The target is an HTH cro/C1-type domain-containing protein from Adhaeribacter.

Target sequence: MNKDFDRTQLLKTALNHSSITIDELANRLGLTPILLYHNLESEEEGDQTVKAVATGLGIPTSYFEGKYYYNERGQLVPSAPK

Starting binder: MDELERILEEYGKAKTRRERVKVIVRFERLARKNKSRYSRSELRRVKRKLRRRFDDPIVRRFLRDAVDEMLRLID

Structure prediction before any mutation:
Amino acid sequence: MNKDFDRTQLLKTALNHSSITIDELANRLGLTPILLYHNLESEEEGDQTVKAVATGLGIPTSYFEGKYYYNERGQLVPSAPK
Amino acid sequence: MDELERILEEYGKAKTRRERVKVIVRFERLARKNKSRYSRSELRRVKRKLRRRFDDPIVRRFLRDAVDEMLRLID
Repeated sequence: MNKDFDRTQLLKTALNHSSITIDELANRLGLTPILLYHNLESEEEGDQTVKAVATGLGIPTSYFEGKYYYNERGQLVPSAPK
Repeated sequence: MDELERILEEYGKAKTRRERVKVIVRFERLARKNKSRYSRSELRRVKRKLRRRFDDPIVRRFLRDAVDEMLRLID
């Protein structure tokens, strides 16, 4: 588990730029919002949960590694290396 | 509030994923039953108090996330 990035905060940011609520996303995954947040941070479930969330939002899995950010126009763009 | 605080503390003390999931289920049942009983200031106080007691970043982030979800639901 890479603890350098706060996956829950990244998810909340992505949700703010989407038409999908946390309730809708969690329900699609068979989870509640709290269990989804728990799974994102878990050693056992975290990477699988990231893949499922990224698919559900239509964004790259690497977004949860800090490789992208939302610009002033709300567009998801690559972050500069480092 | 004592019951909510105790349940969240159990998450921080749990040693296995299975124990933590059971705590989450109990937390969600309590939250649904009692959401009209909690004030924002009480929830924020519980969040600060419990996060000081645990150094594990996974626990600290969960305590933030669980309380923040309660705050979202009472709006």

All structures and binding outcomes here are computational estimates, and none has been measured.

The first variant, Met70→Leu in the binder's fourth helix, is predicted to stabilize the complex and becomes the running best. Neither side chain keeps a steady contact with the target, but binder Ile24 now rests against target Leu35. The benefit may be indirect, perhaps a shift in how the binder's helices settle together.

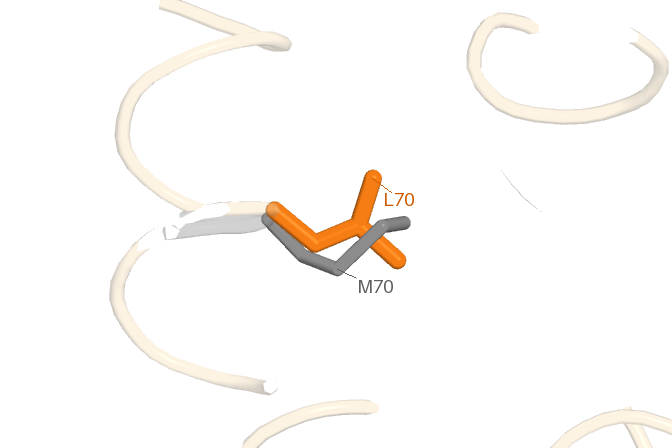
Met70→Leu, with the old side chain gray and the new one orange; target residues, blue in other close-ups, are too distant to appear. Dashes in these pictures mark polar contacts in a single prediction; the text follows the consensus of the predictions, so the two can differ.

With Leu70 carried forward, Asp65→Met in helix 4 makes binding much less likely, by the model. Aspartate forms a hydrogen bond to target Thr8 and a salt bridge with target Lys12. Methionine still lies against the target's Thr8 and Tyr37 but loses those polar links, suggesting that packing alone is not enough here.

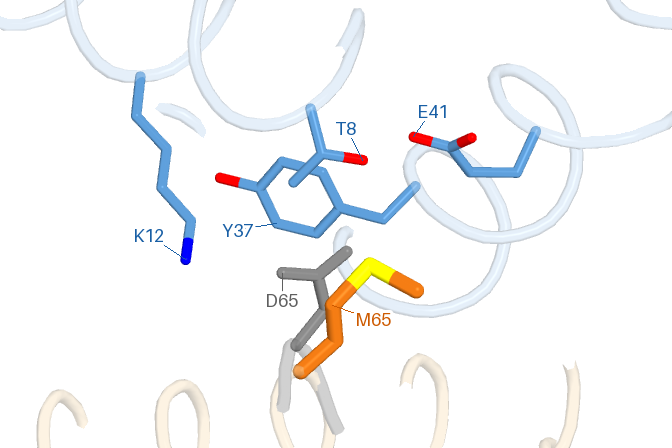
Asp65→Met beside target Thr8, Lys12, Tyr37 and Glu41.

Glu28→Tyr, in helix 2, is predicted to be very harmful. Glutamate hydrogen-bonds to target Thr32 and leans on both it and target Ile34. With tyrosine, the model cannot place the binder reliably, possibly because a bulky ring is a poor substitute for a flexible hydrogen-bond acceptor.

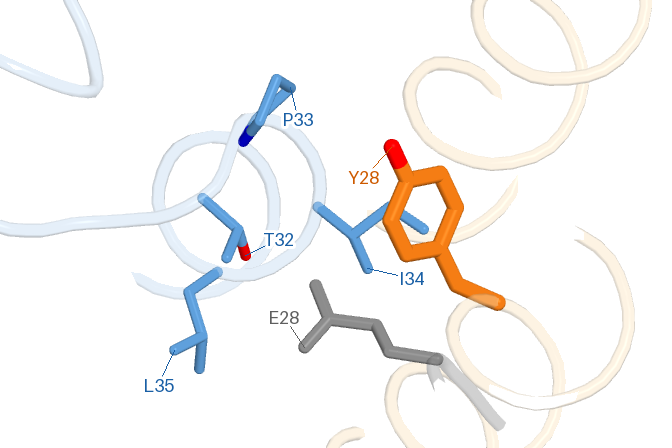
Glu28→Tyr overlaid on the earlier pose, with target Thr32, Pro33, Ile34 and Leu35.

Back in helix 4, Glu69→Leu is predicted to destabilize the complex greatly. Glutamate touches the target's Pro33 and Ile34 and sits near the like charge of its Asp23, so a neutral, hydrophobic replacement looks reasonable on paper. Yet no dependable binding arrangement emerges, and the contacts do not explain why.

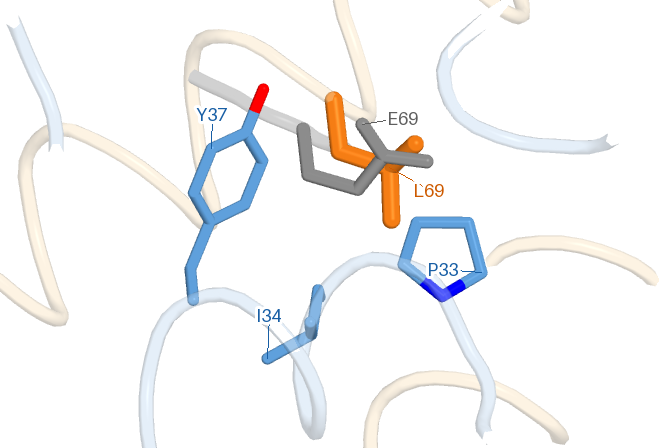
Glu69→Leu near target Pro33, Ile34 and Tyr37.

Reversing a charge on the same helix with Arg64→Glu leaves the binder far less likely to bind, by the model. Arginine forms a salt bridge with target Asp6. The variant's position on the target is uncertain, but in the old arrangement glutamate would presumably turn that attraction into repulsion.

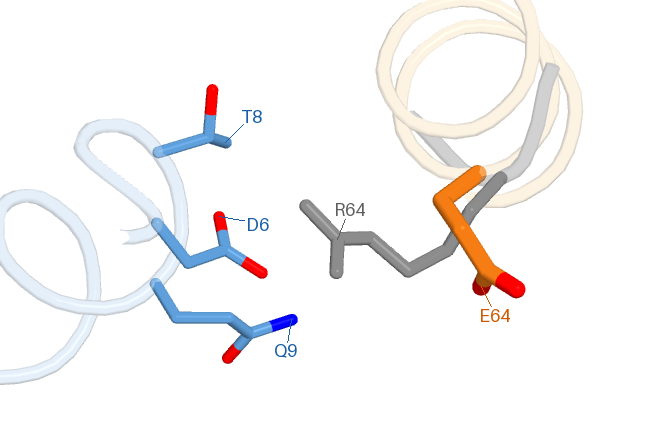
Arg64→Glu overlaid on the earlier pose, with target Asp6, Thr8 and Gln9.

Arg64→Ile is also predicted to be very harmful, again without a well-defined complex. Isoleucine brings no negative charge, but it cannot pair with target Asp6 either. Taken together, the two mutations point to the missing salt bridge as their shared problem.

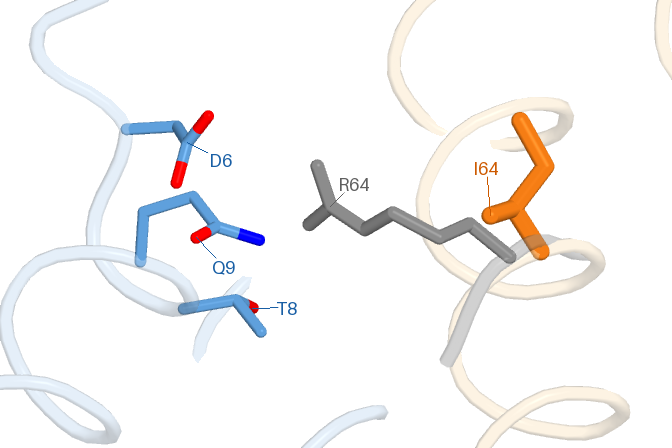
Arg64→Ile beside target Asp6, Thr8 and Gln9.

Further along helix 4, Arg72→Phe is predicted to destabilize the complex severely. Arginine pairs with target Asp23, whereas phenylalanine has no charge to offer and leaves the binder's placement unresolved. This salt bridge may be especially useful because binder Glu69 puts another negative charge close to that same aspartate.

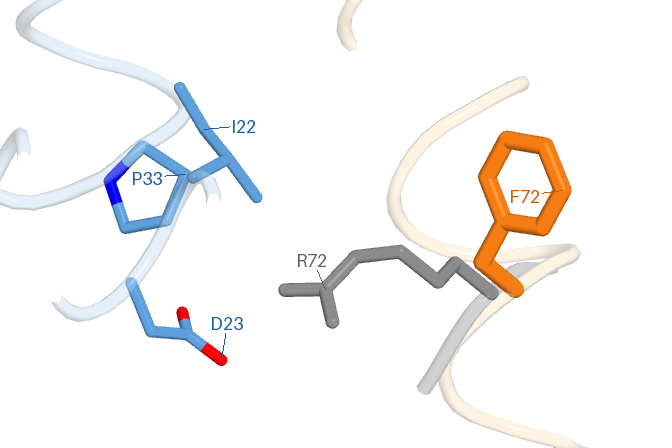
Arg72→Phe near target Ile22, Asp23 and Pro33.

The model finds Ile24→His, in helix 2, much less likely to bind. Isoleucine nestles against the target's Ile34, Leu35 and His38, a largely nonpolar patch. Histidine yields no trustworthy docked structure, and its flat, polar ring probably suits that surface poorly.

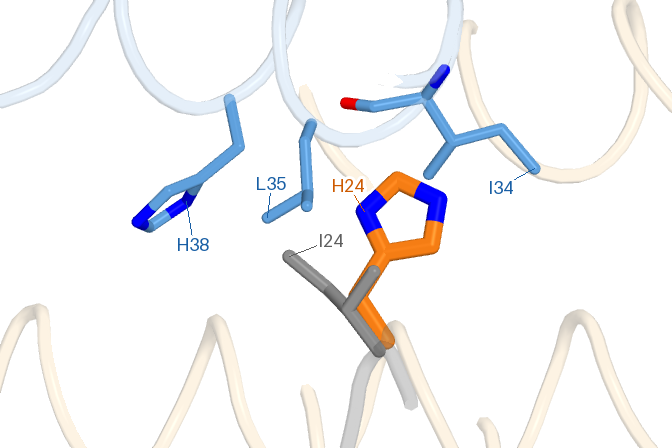
Ile24→His overlaid on the earlier pose, with target Ile34, Leu35 and His38.

Ile24→Met keeps the position hydrophobic and is predicted to be very harmful too. Methionine reaches the same target residues as isoleucine, although binder Arg20 loses its contact with target His38. Since both replacements fare badly, the patch seems to favor isoleucine's compact, branched shape as well as its greasiness.

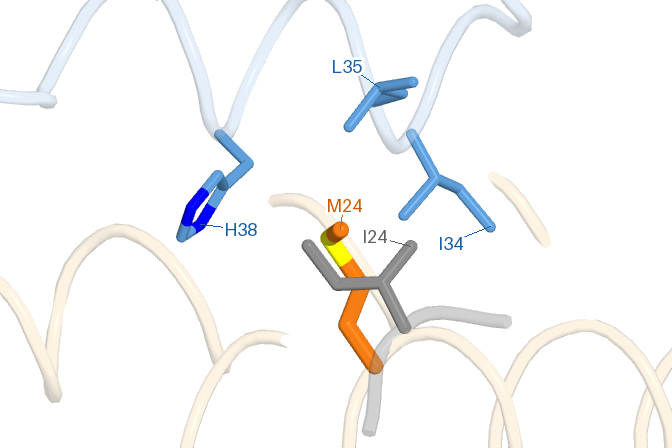
Ile24→Met against target Ile34, Leu35 and His38.

Near the start of helix 4, Ile58→Glu is predicted to destabilize the complex. Isoleucine only grazes target Glu41, and glutamate just brushes target His38, but contacts elsewhere suffer. Binder Arg61 loses its hydrogen bond to the backbone of target Lys3, and binder Phe62 comes away from target His38. Binder Asp65 gives up its salt bridge with target Lys12 and ends up near the negative target Glu41. An added acid may unsettle this already acidic neighborhood.

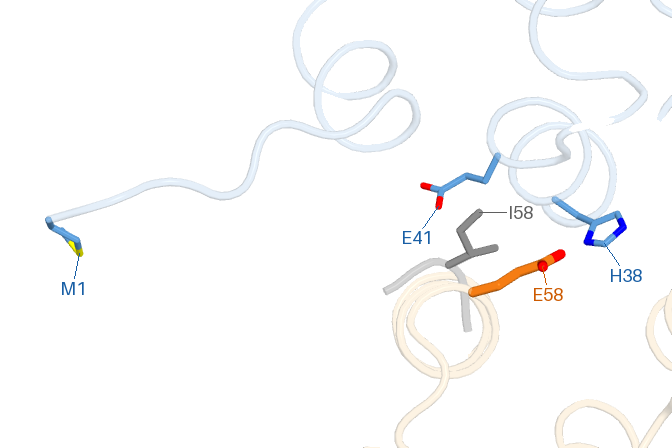
Ile58→Glu with target Met1, His38 and Glu41.

Arg17→Lys, a conservative mutation in helix 2, is predicted to be harmful. Arginine lies along target Glu44 and Glu45 and forms a salt bridge with the latter. Lysine preserves the interactions with target Glu45 but drops the contact with target Glu44, which hints that positive charge is not the whole story here.

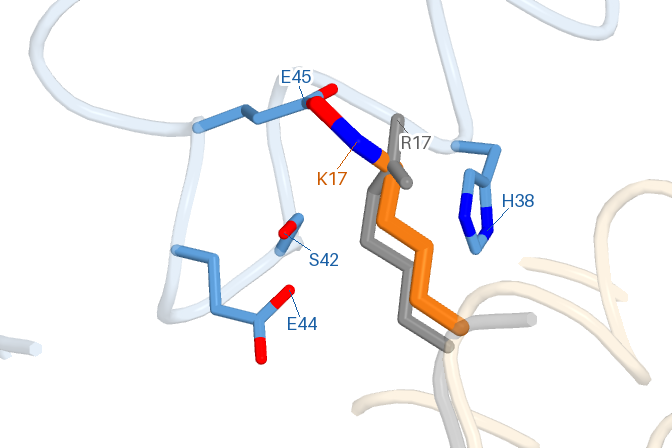
Arg17→Lys near target His38, Ser42, Glu44 and Glu45.

With Arg61→Tyr in helix 4, binding becomes far less likely, by the model. Arginine hydrogen-bonds to the backbone of target Lys3, rests on target Asp6 and forms a salt bridge with target Glu41. The tyrosine variant finds no convincing fit, plausibly because a rigid, neutral ring cannot tie those parts of the target together.

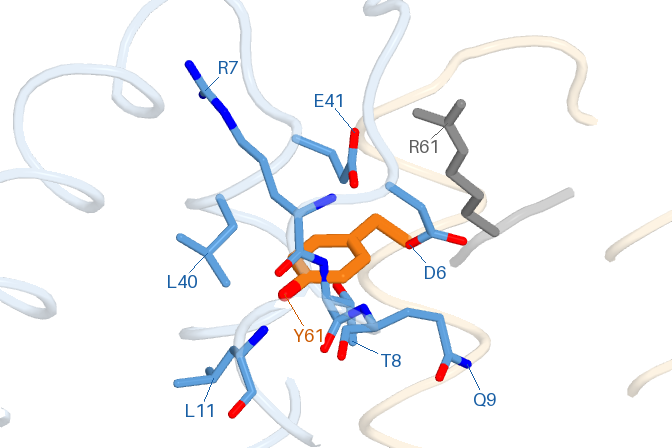
Arg61→Tyr overlaid on the earlier pose, among target residues including Asp6, Thr8 and Glu41.

Asp65→Gln is predicted to destabilize the complex strongly, leaving its geometry in doubt. Glutamine could in principle still hydrogen-bond to target Thr8, but it is longer than aspartate and cannot form the salt bridge with target Lys12. Along with the methionine result, this suggests a need for a short, negatively charged side chain.

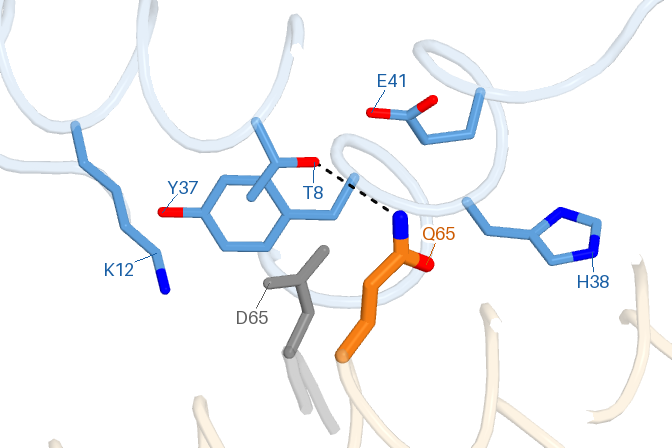
Asp65→Gln with target Thr8, Lys12, Tyr37, His38 and Glu41.

Pro57→Gln, early in helix 4, is predicted to do great harm. Proline has no lasting contact with the target and the variant cannot be placed with confidence, so contacts offer no explanation. One possibility is that proline's restricted backbone helps set up the start of this helix.

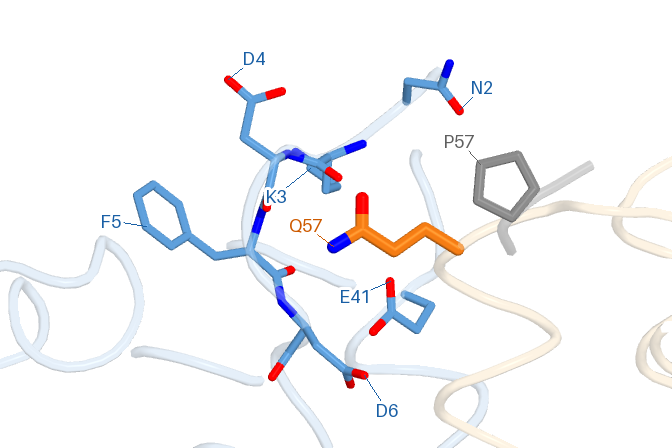
Pro57→Gln overlaid on the earlier pose, with target Asn2 through Asp6 and Glu41.

Next door, Ile58→Ala is predicted to be essentially harmless, but it brings no clear gain and is not kept. Like isoleucine, alanine only skims target Glu41, though binder Arg61 loses its hydrogen bond to the backbone of target Lys3. Bulk appears dispensable here, so glutamate's earlier cost more likely came from its charge.

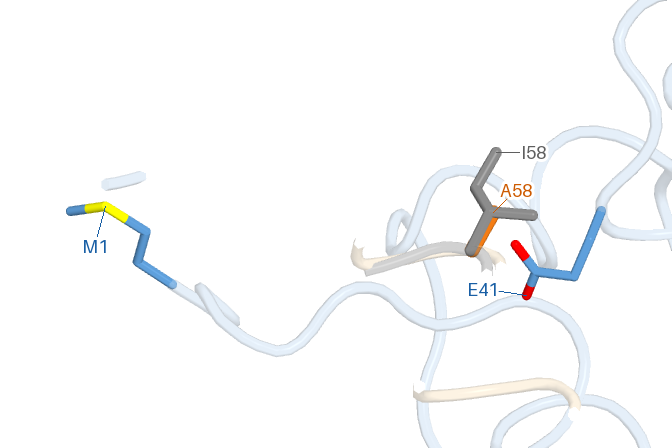
Ile58→Ala near target Met1 and Glu41.

Phe62→His, also in helix 4, is much less likely to bind, according to the model. Phenylalanine presses against target Ile34 and His38, while the histidine variant has no reliable bound position. A smaller, more polar ring probably covers this patch less well.

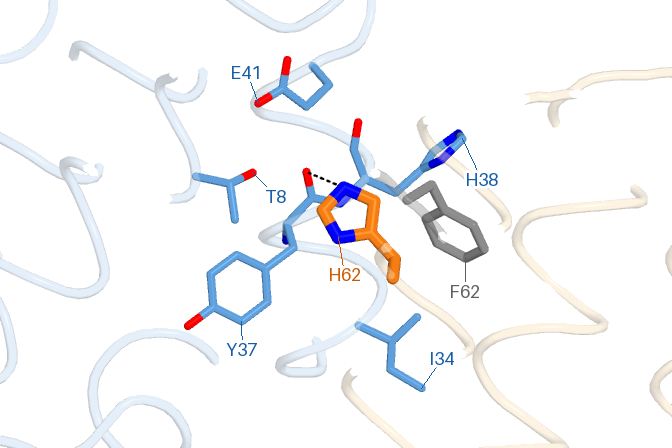
Phe62→His among target Thr8, Ile34, Tyr37, His38 and Glu41.

Arg17→His is predicted to stabilize the complex greatly and becomes the running best. Histidine gives up the salt bridge with target Glu45, keeps the contact with target Glu44 and adds a hydrogen bond to target His38. Elsewhere, binder Ile58 now settles against target Lys3. Set beside the lysine result, this suggests that touching target Glu44 and bonding to target His38 matter more than a positive charge.

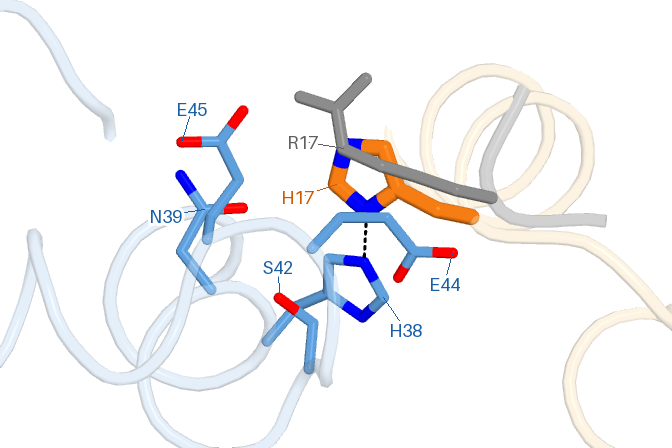
Arg17→His with target His38, Asn39, Ser42, Glu44 and Glu45.

The best design overall carries Arg17→His + Met70→Leu. By the model, it is far more likely to bind than the starting binder, and its interface is predicted with confidence.

Its sequence: MDELERILEEYGKAKTHRERVKVIVRFERLARKNKSRYSRSELRRVKRKLRRRFDDPIVRRFLRDAVDELLRLID

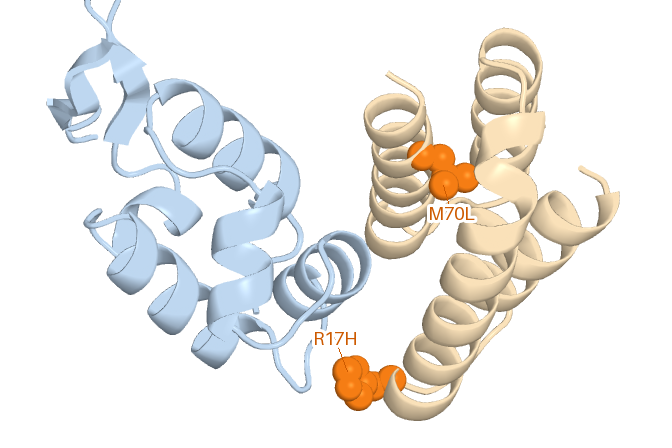
The whole final complex, with the target pale blue, the binder pale orange, and the Arg17→His + Met70→Leu side chains as orange spheres.

For this target, the predictions favor a closely fitted nonpolar center surrounded by specific polar contacts, supplied mostly by binder helices 2 and 4. In the center, the binder's branched Ile24 and aromatic Phe62 cover target Ile34 and His38. Binder Tyr11, Arg20, Val21 and Phe27 also contact this region, though they were never varied. Nearby, the model prefers histidine at binder position 17, bonded to target His38, and glutamate at position 28, bonded to target Thr32.

Along helix 4, the predictions favor matched charges: binder Arg61 for target Glu41 and Asp6, binder Arg64 for target Asp6, binder Asp65 for target Lys12, and binder Arg72 for target Asp23. They also favor keeping the binder's Pro57, Glu69 and Leu70, whose value is not obvious from their own contacts. The changes to avoid, by the model, are removing those helix 4 salt bridges, adding an acid at binder position 58, where alanine is tolerated, and swapping the central hydrophobic side chains for more polar or more flexible ones.